The target is a DUF4913 domain-containing protein from Actinomycetes.

Target sequence: MTNQLAHFEPFPEPPALILEYIAARSAEDSVVDGPAPWDLGALSPELIQPMPAWLDSVCRWLNRTYAWQPQDVIPPCWTKHEGLGYEIAALAFARTDAFADAGSVVIWHEQYDRFVARMNRVLGKAGDECRVGRHEDRPARFQLAAWPAQAPGGDEEPLLTERVEETAG

Starting nanobody, numbered sequentially along the chain: EVQLVESGGGLVQAGGSLRLSCAASGFIFNTLLMGWYRQAPGKQRVVVASITNQGSTSYPDSVKGRFTISRDNAKNTVYLQMNSLKPEDTAVYYCAKLSLYGGSGVSHWGQGTQVTVSS

Here is the predicted structure of the unmutated complex.
Amino acid sequence: MTNQLAHFEPFPEPPALILEYIAARSAEDSVVDGPAPWDLGALSPELIQPMPAWLDSVCRWLNRTYAWQPQDVIPPCWTKHEGLGYEIAALAFARTDAFADAGSVVIWHEQYDRFVARMNRVLGKAGDECRVGRHEDRPARFQLAAWPAQAPGGDEEPLLTERVEETAG
Amino acid sequence: EVQLVESGGGLVQAGGSLRLSCAASGFIFNTLLMGWYRQAPGKQRVVVASITNQGSTSYPDSVKGRFTISRDNAKNTVYLQMNSLKPEDTAVYYCAKLSLYGGSGVSHWGQGTQVTVSS
């Protein structure tokens, strides 16, 4: 073993199509905006198509590199948790720039650590099943609030509360 | 201070070849994304090639198969090999460091080098 550090794996690079998109948005005179590539819901079908494979490779790289405890593991069903998808995309794009200088690297690691905490709040106990390949939804708190359906006649009473406890459920 | 200096431009006949070089200094070692852009007179500046630190490349259709970007990390230099040149390729060519953060995708530009392709 000639170099004790030679085993570190490089961060997965973005797909060629995404690099082309970013480079085209960078043209000096361009007044034509496209959505930021991390804004997954705004991307065209062409642009979103290569993203799942790349971001899945990012998740696996993050797990191999940083997941020290079981709850640090990003589940393989991350695409089915919309908040995770947006956060993973943001981390991946930010990582490519963050390692340009040491200050940004430290901040990126703080952001990654905060992401792990948020991931565990989103997943809750469903995270245990998700991590073993059994995807399990956990609805957001606001999805448990009783928002009335908007009927054509408008007869349903609106429910607007500052907080909905499980007293009803 | 980051500096990008292009060289290798000039006059070439249609069908000919040129190789552009971009020397980087000021601590842009192992930058993830580098690119070449061009600007023809009266036109906007557009990308013609990009390359990652690990050597993955991307090209728009207008130059794919004719242009090749490469990098030499030991020399902090990025190259653009341009083959089968056409008069439409006449432009000032710029080396750029790309950034995925912020509003602009380019964080630093070179000064540019003129390429003129005669018929």

All structures and effects on binding are computed, and none has been checked by experiment.

## Mutant 1: Q54R, S99W, V106P

In the starting nanobody, the first template, CDR2 residue Q54 contacts target P10 and E13 and hydrogen-bonds to the F11 backbone. In CDR3, S99 hydrogen-bonds to target D97 and V106 rests on target S26. Predicted affinity falls with the three mutations, and the template is retained. The mutant has no reliable modelled placement, so its contacts cannot identify the cause.

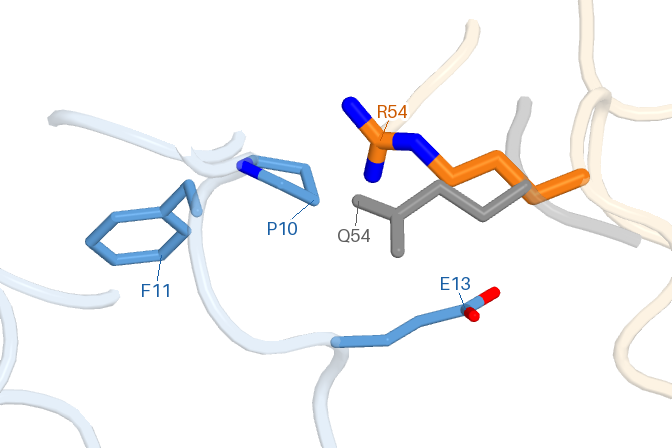
Q54R near target P10, F11 and E13, with the old side chain in gray, the new one in orange and target residues in blue. These views use one predicted model apiece and draw its polar contacts as dashes; the description keeps to bonds found in a majority of the models.

## Mutant 2: T52D, S56D, L100I

CDR2 residues T52 and S56 both hydrogen-bond to target E13, while L100 in CDR3 lies against target I22, F93 and T96. The mutant comes out behind in the prediction and is dropped. No dependable complex emerges, but two new carboxylates beside E13 would plausibly repel it. The effect of L100I cannot be separated.

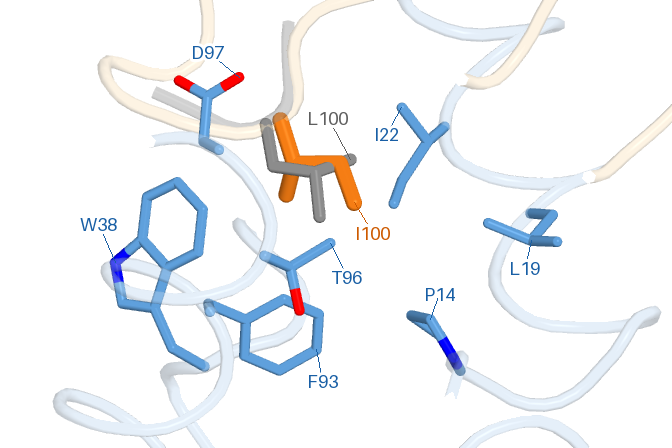
L100I among target I22, F93, T96 and D97.

## Mutant 3: Y59H, L98Y, Y101Q

Y59 in CDR2 grazes target E20. In CDR3, L98 contacts target A23, and Y101 contacts target A94 and D97. Predicted binding is essentially unchanged, and the template stays. H59 has no persistent contact, Y98 adds target I22, and Q101 loses A94 but keeps the backbone hydrogen bond to D97. That bond may matter more than the ring at position 101.

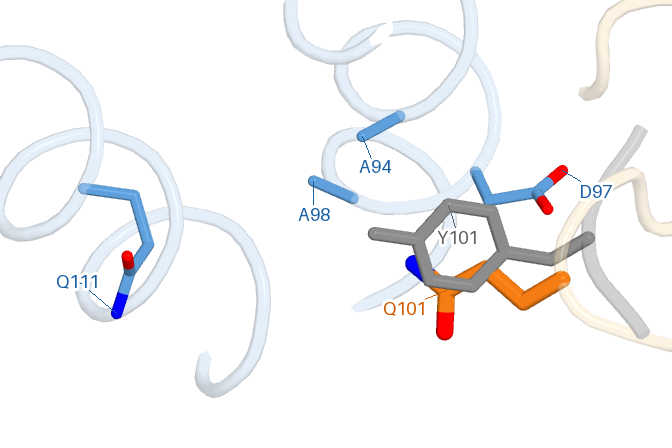
Y101Q beside target A94 and D97.

## Mutant 4: L98D

Aspartate replaces the CDR3 leucine that sits against target A23. The mutation is predicted to weaken binding and is not kept. Although the new contacts are uncertain, burying a charge against an alanine methyl group is probably costly, whereas the uncharged tyrosine of mutant 3 is accommodated.

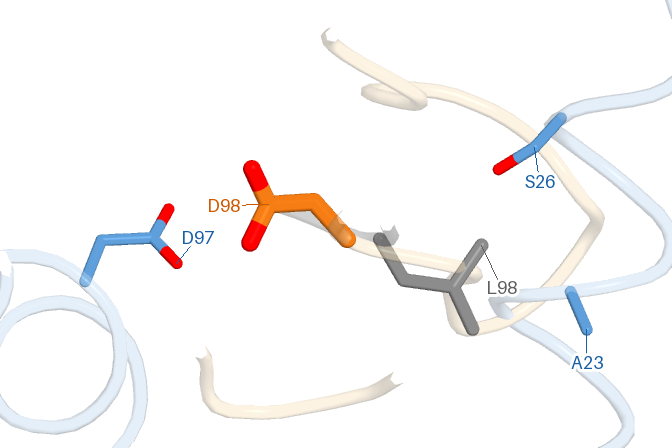
L98D superimposed on the template's pose, near target A23, S26 and D97.

## Mutant 5: L100W

The CDR3 leucine occupies a largely nonpolar patch formed by target I22, F93 and T96. With tryptophan, predicted affinity holds level, so leucine remains. W100 keeps the backbone bond to target D97 and also reaches P14 and L19, while binder Q54 loses target P10. The patch appears to have room for a larger side chain without rewarding it.

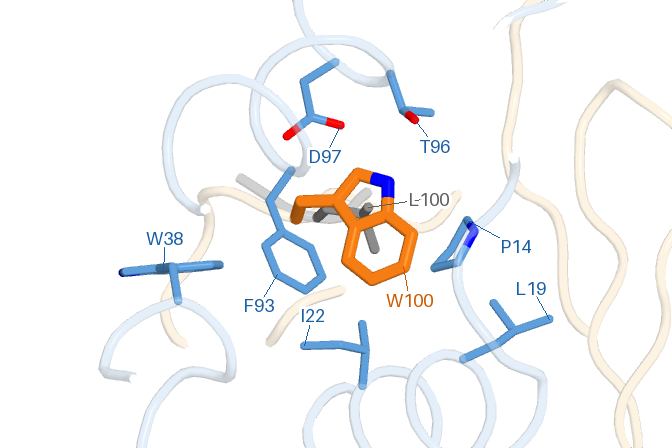
L100W among target P14, L19, I22, F93 and T96.

## Mutant 6: Q54I

This mutation alters only the CDR2 glutamine that contacts target P10 and E13 and bonds to the F11 backbone. The modelled interaction gets weaker, and Q54 stays. The mutant cannot be placed with confidence, but isoleucine has no side-chain hydrogen-bond donor, making loss of the F11 bond a likely cause.

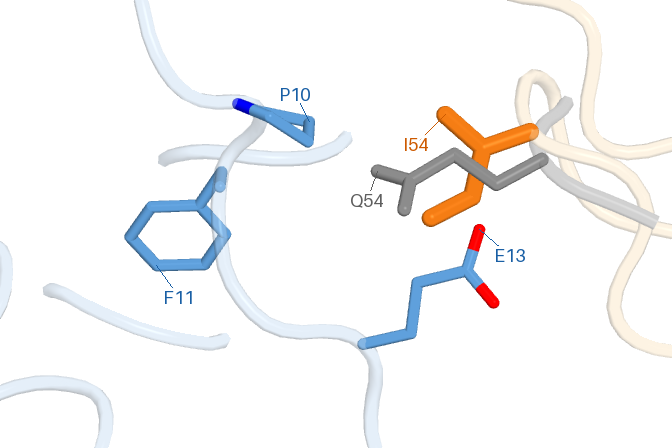
Q54I beside target P10, F11 and E13.

## Mutant 7: L32Y

L32 in CDR1 rests against target T96. Predicted binding is weaker with tyrosine, and the mutation is discarded. No well-defined binding mode is available to explain this, though the ring may be too bulky for the site.

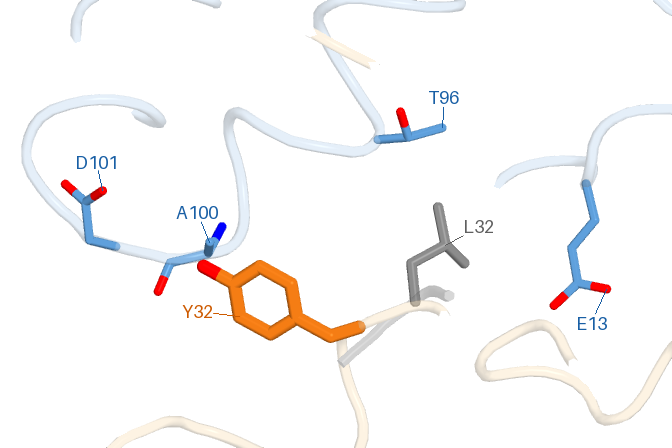
L32Y overlaid on the template's pose, near target T96, A100 and D101.

## Mutant 8: T52H, N53R

In CDR2, T52 hydrogen-bonds to target E13 and touches L19, while its neighbour N53 only brushes E13. The pair comes out behind in the prediction and is not adopted. Its position on the target is unresolved. Arginine could in principle complement E13, but crowding or loss of the hydroxyl at position 52 may outweigh any attraction.

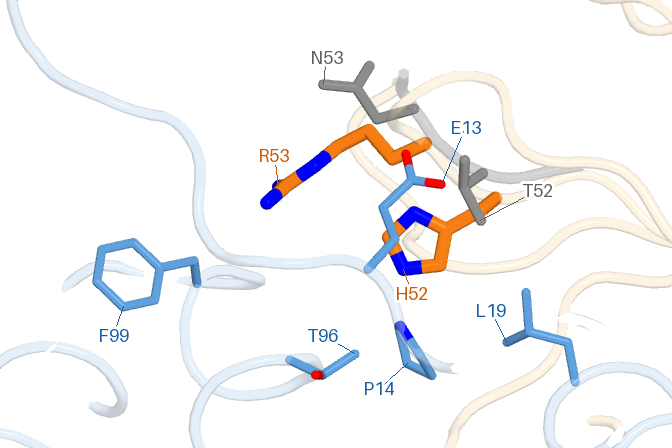
T52H and N53R near target E13, P14 and L19.

## Mutant 9: S99W, Y101G

Both CDR3 residues hydrogen-bond to target D97, and Y101 also covers target A94. Predicted affinity is about the same, leaving the template in place. W99 lies against D97, and G101 preserves the backbone bond, which requires no side chain. In CDR1, T31 gains a bond to the target F99 backbone and L32 moves from target T96 to A100, possibly offsetting the lost contacts.

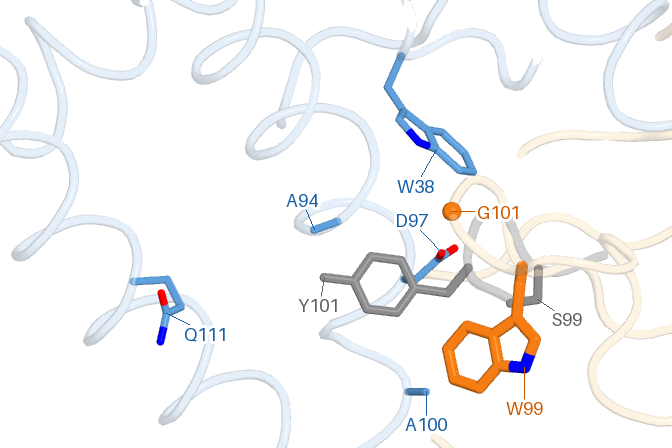
Y101G and S99W around target A94, D97 and A100.

## Mutant 10: S58Y, S107N

S58 in CDR2 touches target E20, whereas S107 in CDR3 has no lasting contact. Predicted affinity rises, and this mutant becomes the template. Y58 lies against E20, and N107 makes only marginal contact with target S26. The ring may cover more of the glutamate's aliphatic stem than serine does, but neither mutation is tested alone.

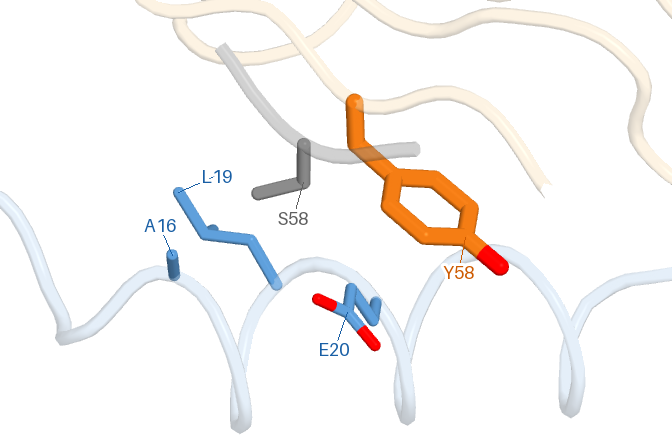
S58Y beside target A16, L19 and E20.

## Mutant 11: Q54M, S56E

In the template's CDR2, Q54 hydrogen-bonds to the target F11 backbone and S56 to target E13. Together the mutations are predicted to weaken binding, and both are dropped. M54 still contacts E13 but lacks the F11 bond, and E56 scarcely reaches E13. Lost hydrogen bonds and like-charge repulsion are plausible causes, consistent with mutants 6 and 2.

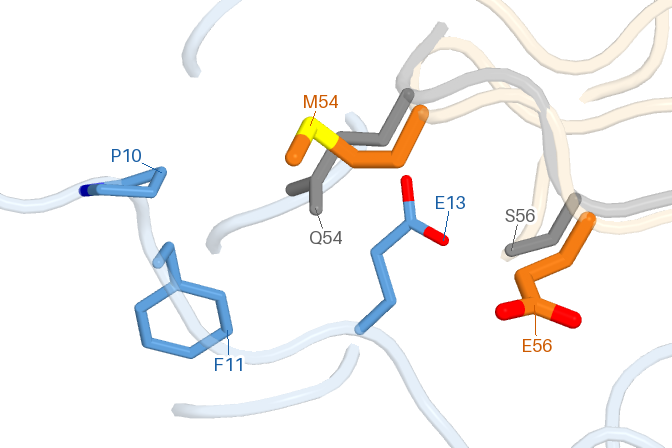
Q54M and S56E near target P10, F11 and E13.

## Mutant 12: L33Y

L33 in CDR1 makes only light contact with target L19 and I22 in this template. Tyrosine leaves the modelled interaction about as strong as before, and the template is unchanged. Y33 settles against target L19 and T96, and binder Y101 gains target F93. The contacts do not explain the lack of a gain.

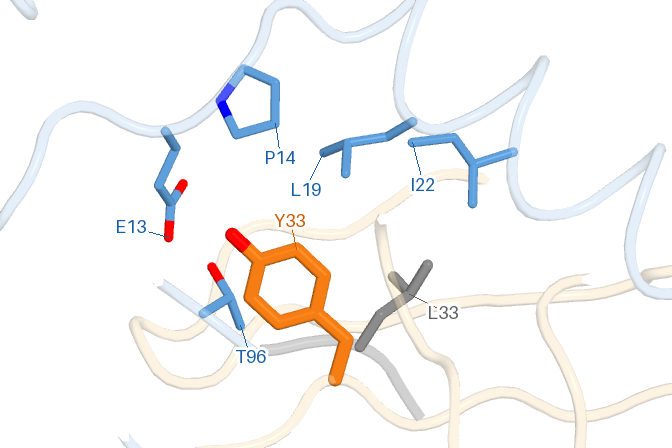
L33Y among target L19, I22 and T96.

## Mutant 13: T52S

This mutation removes a methyl group from the CDR2 threonine that both touches and hydrogen-bonds to target E13. Predicted binding is stronger, and T52S joins the template. S52 keeps the E13 bond, although binder S56 loses its own, and framework R45 gains a salt bridge to target D29. The smaller residue may let the nanobody seat more comfortably while still offering a hydroxyl.

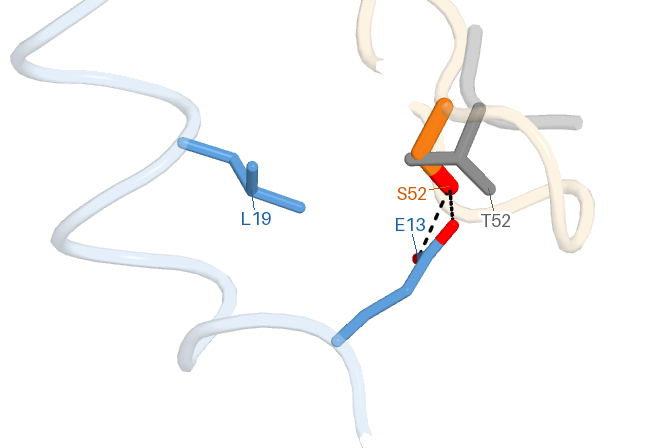
T52S beside target E13 and L19.

## Mutant 14: Y101S

Y101 in CDR3 lies over target A94 and D97 and bonds to D97 through its backbone. The serine mutant comes out level in the prediction, so tyrosine is retained. S101 keeps that bond and adds one from its hydroxyl. Elsewhere, the backbones of binder S104 and V106 bond to target S26, while the R45 salt bridge disappears. The ring again seems replaceable when the backbone bond survives.

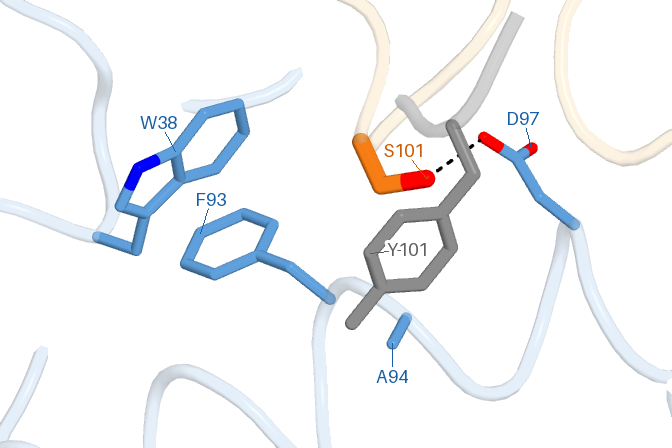
Y101S near target F93, A94 and D97, with the template superimposed on the new pose.

## Mutant 15: L32N, G105N

L32 in CDR1 contacts target L19 and T96, and G105 in CDR3 skims target S26. With both changed to asparagine, predicted affinity falls and the template stands. The nanobody shifts, with N105 bonding to the backbones of target I22 and R25, N32 nearly leaving T96, and binder R45 losing target D29. The new bonds apparently fail to repay the losses, though the responsible mutation is unknown.

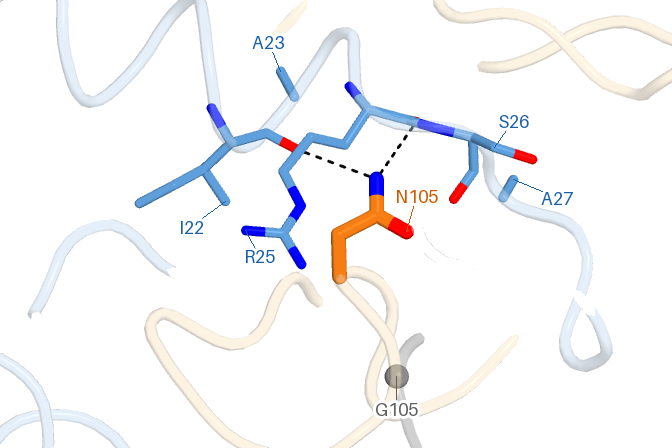
G105N near target I22, R25 and S26, with the template overlaid on the new pose.

## Mutant 16: S56T, L98I, S104P

S56 in CDR2 now only grazes target E13 and A16. In CDR3, L98 contacts target A23 and S104 has no stable partner. The modelled interaction gets stronger, and all three mutations are carried forward. T56 hydrogen-bonds to E13 and touches target A16 and L19, I98 stays on A23, and P104 makes no regular contact. Binder N107 gains a bond to target S26. Threonine's hydroxyl and methyl plausibly suit its mixed polar and nonpolar surroundings, but its contribution is not isolated.

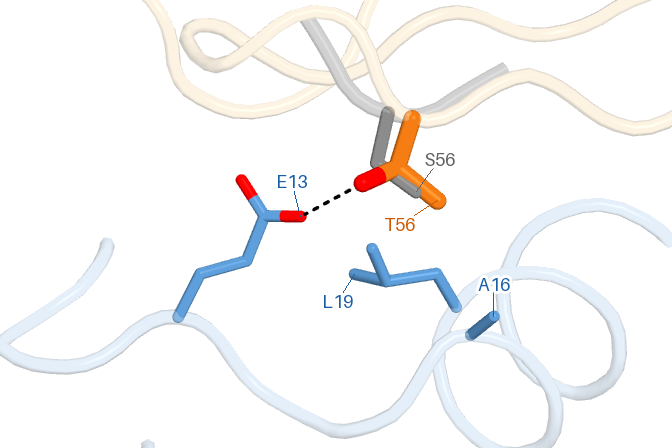
S56T beside target E13, A16 and L19.

## Mutant 17: S52A, Y58F, Y101F

Each mutation removes a hydroxyl. S52 bonds to target E13, Y58 contacts target E20, and Y101 lies among target W38, F93, A94 and D97. Predicted binding is far weaker, and the template is kept. All three new residues touch the target, but A52 cannot make the E13 side-chain bond and F101 loses the backbone bond to D97. Binder N107 also loses its bond to target S26, and W109 its contact with target A27. The missing bonds to the two acids probably contribute, in unknown proportions.

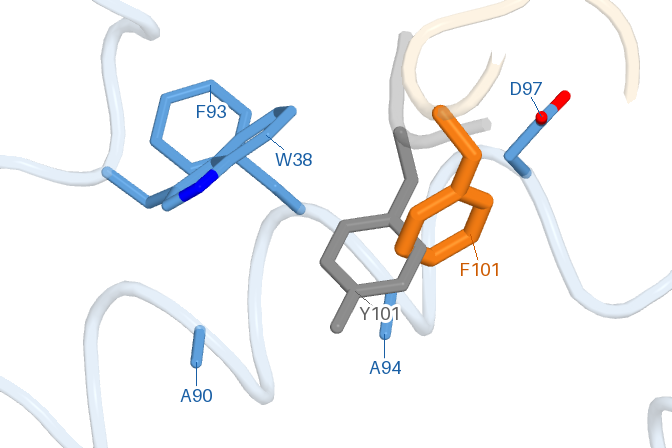
Y101F among target W38, F93, A94 and D97.

## Mutant 18: T31V, L32A, L33Y

In CDR1, T31 has no sustained contact, L32 touches target T96 and L33 touches target L19. The mutant comes out ahead in the prediction and becomes the template. V31 meets target F99 and A100, A32 disengages, and Y33 contacts L19 and A23 while hydrogen-bonding to the L19 backbone. Binder P104 gains target R25 and A27. Since L33Y alone is neutral on an earlier template, a smaller neighbour at position 32 may help the tyrosine reach this arrangement.

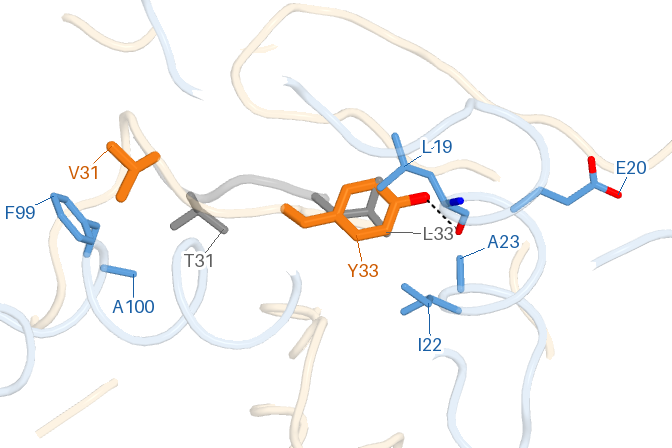
L33Y and T31V with target L19, A23, F99 and A100.

## The resulting design

Mutant 18 is the best design overall, with predicted binding far stronger than the starting nanobody's and a confidently modelled interface. It carries T31V, L32A, L33Y, T52S, S56T, S58Y, L98I, S104P and S107N.

Final sequence: EVQLVESGGGLVQAGGSLRLSCAASGFIFNVAYMGWYRQAPGKQRVVVASISNQGTTYYPDSVKGRFTISRDNAKNTVYLQMNSLKPEDTAVYYCAKISLYGGPGVNHWGQGTQVTVSS

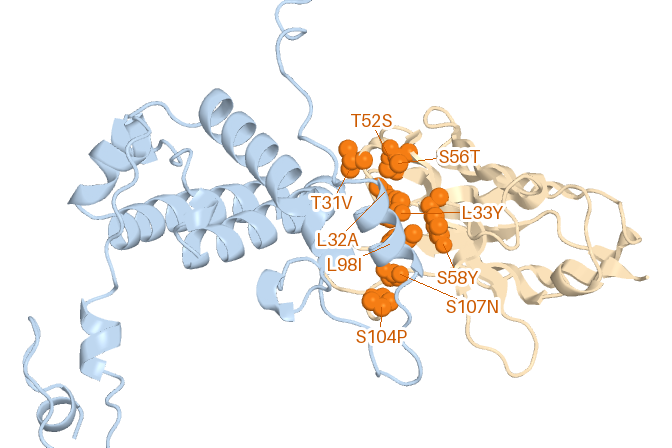
The final complex, with the target in pale blue, the binder in pale orange and side chains that differ from the start as orange spheres.

## What the predictions favor

Around target E13, the predictions favor small hydroxyl residues, S52 and T56, with Q54 bonding to the target F11 backbone and Y58 covering target E20. At target D97, they favor preserving the backbone bonds from binder positions 100 and 101. Position 100 accepts leucine or tryptophan, and position 101 tolerates varied side chains in mutants that keep its bond.

Along target L19 to A23, the preferred design places Y33 and a nonpolar residue at position 98, supported by framework Y37 and V47, which are never varied. Nonpolar binder I28 and V31 extend the interface around target A100, and P104 does so along target R25 to A27.

The predictions argue against aspartate at binder position 98, tyrosine at 32 and replacing Q54. Combined mutations also caution against acidic residues at 52 or 56 and against losing the hydroxyl at 52. Extra contacts from a larger side chain are not enough by themselves to raise predicted affinity.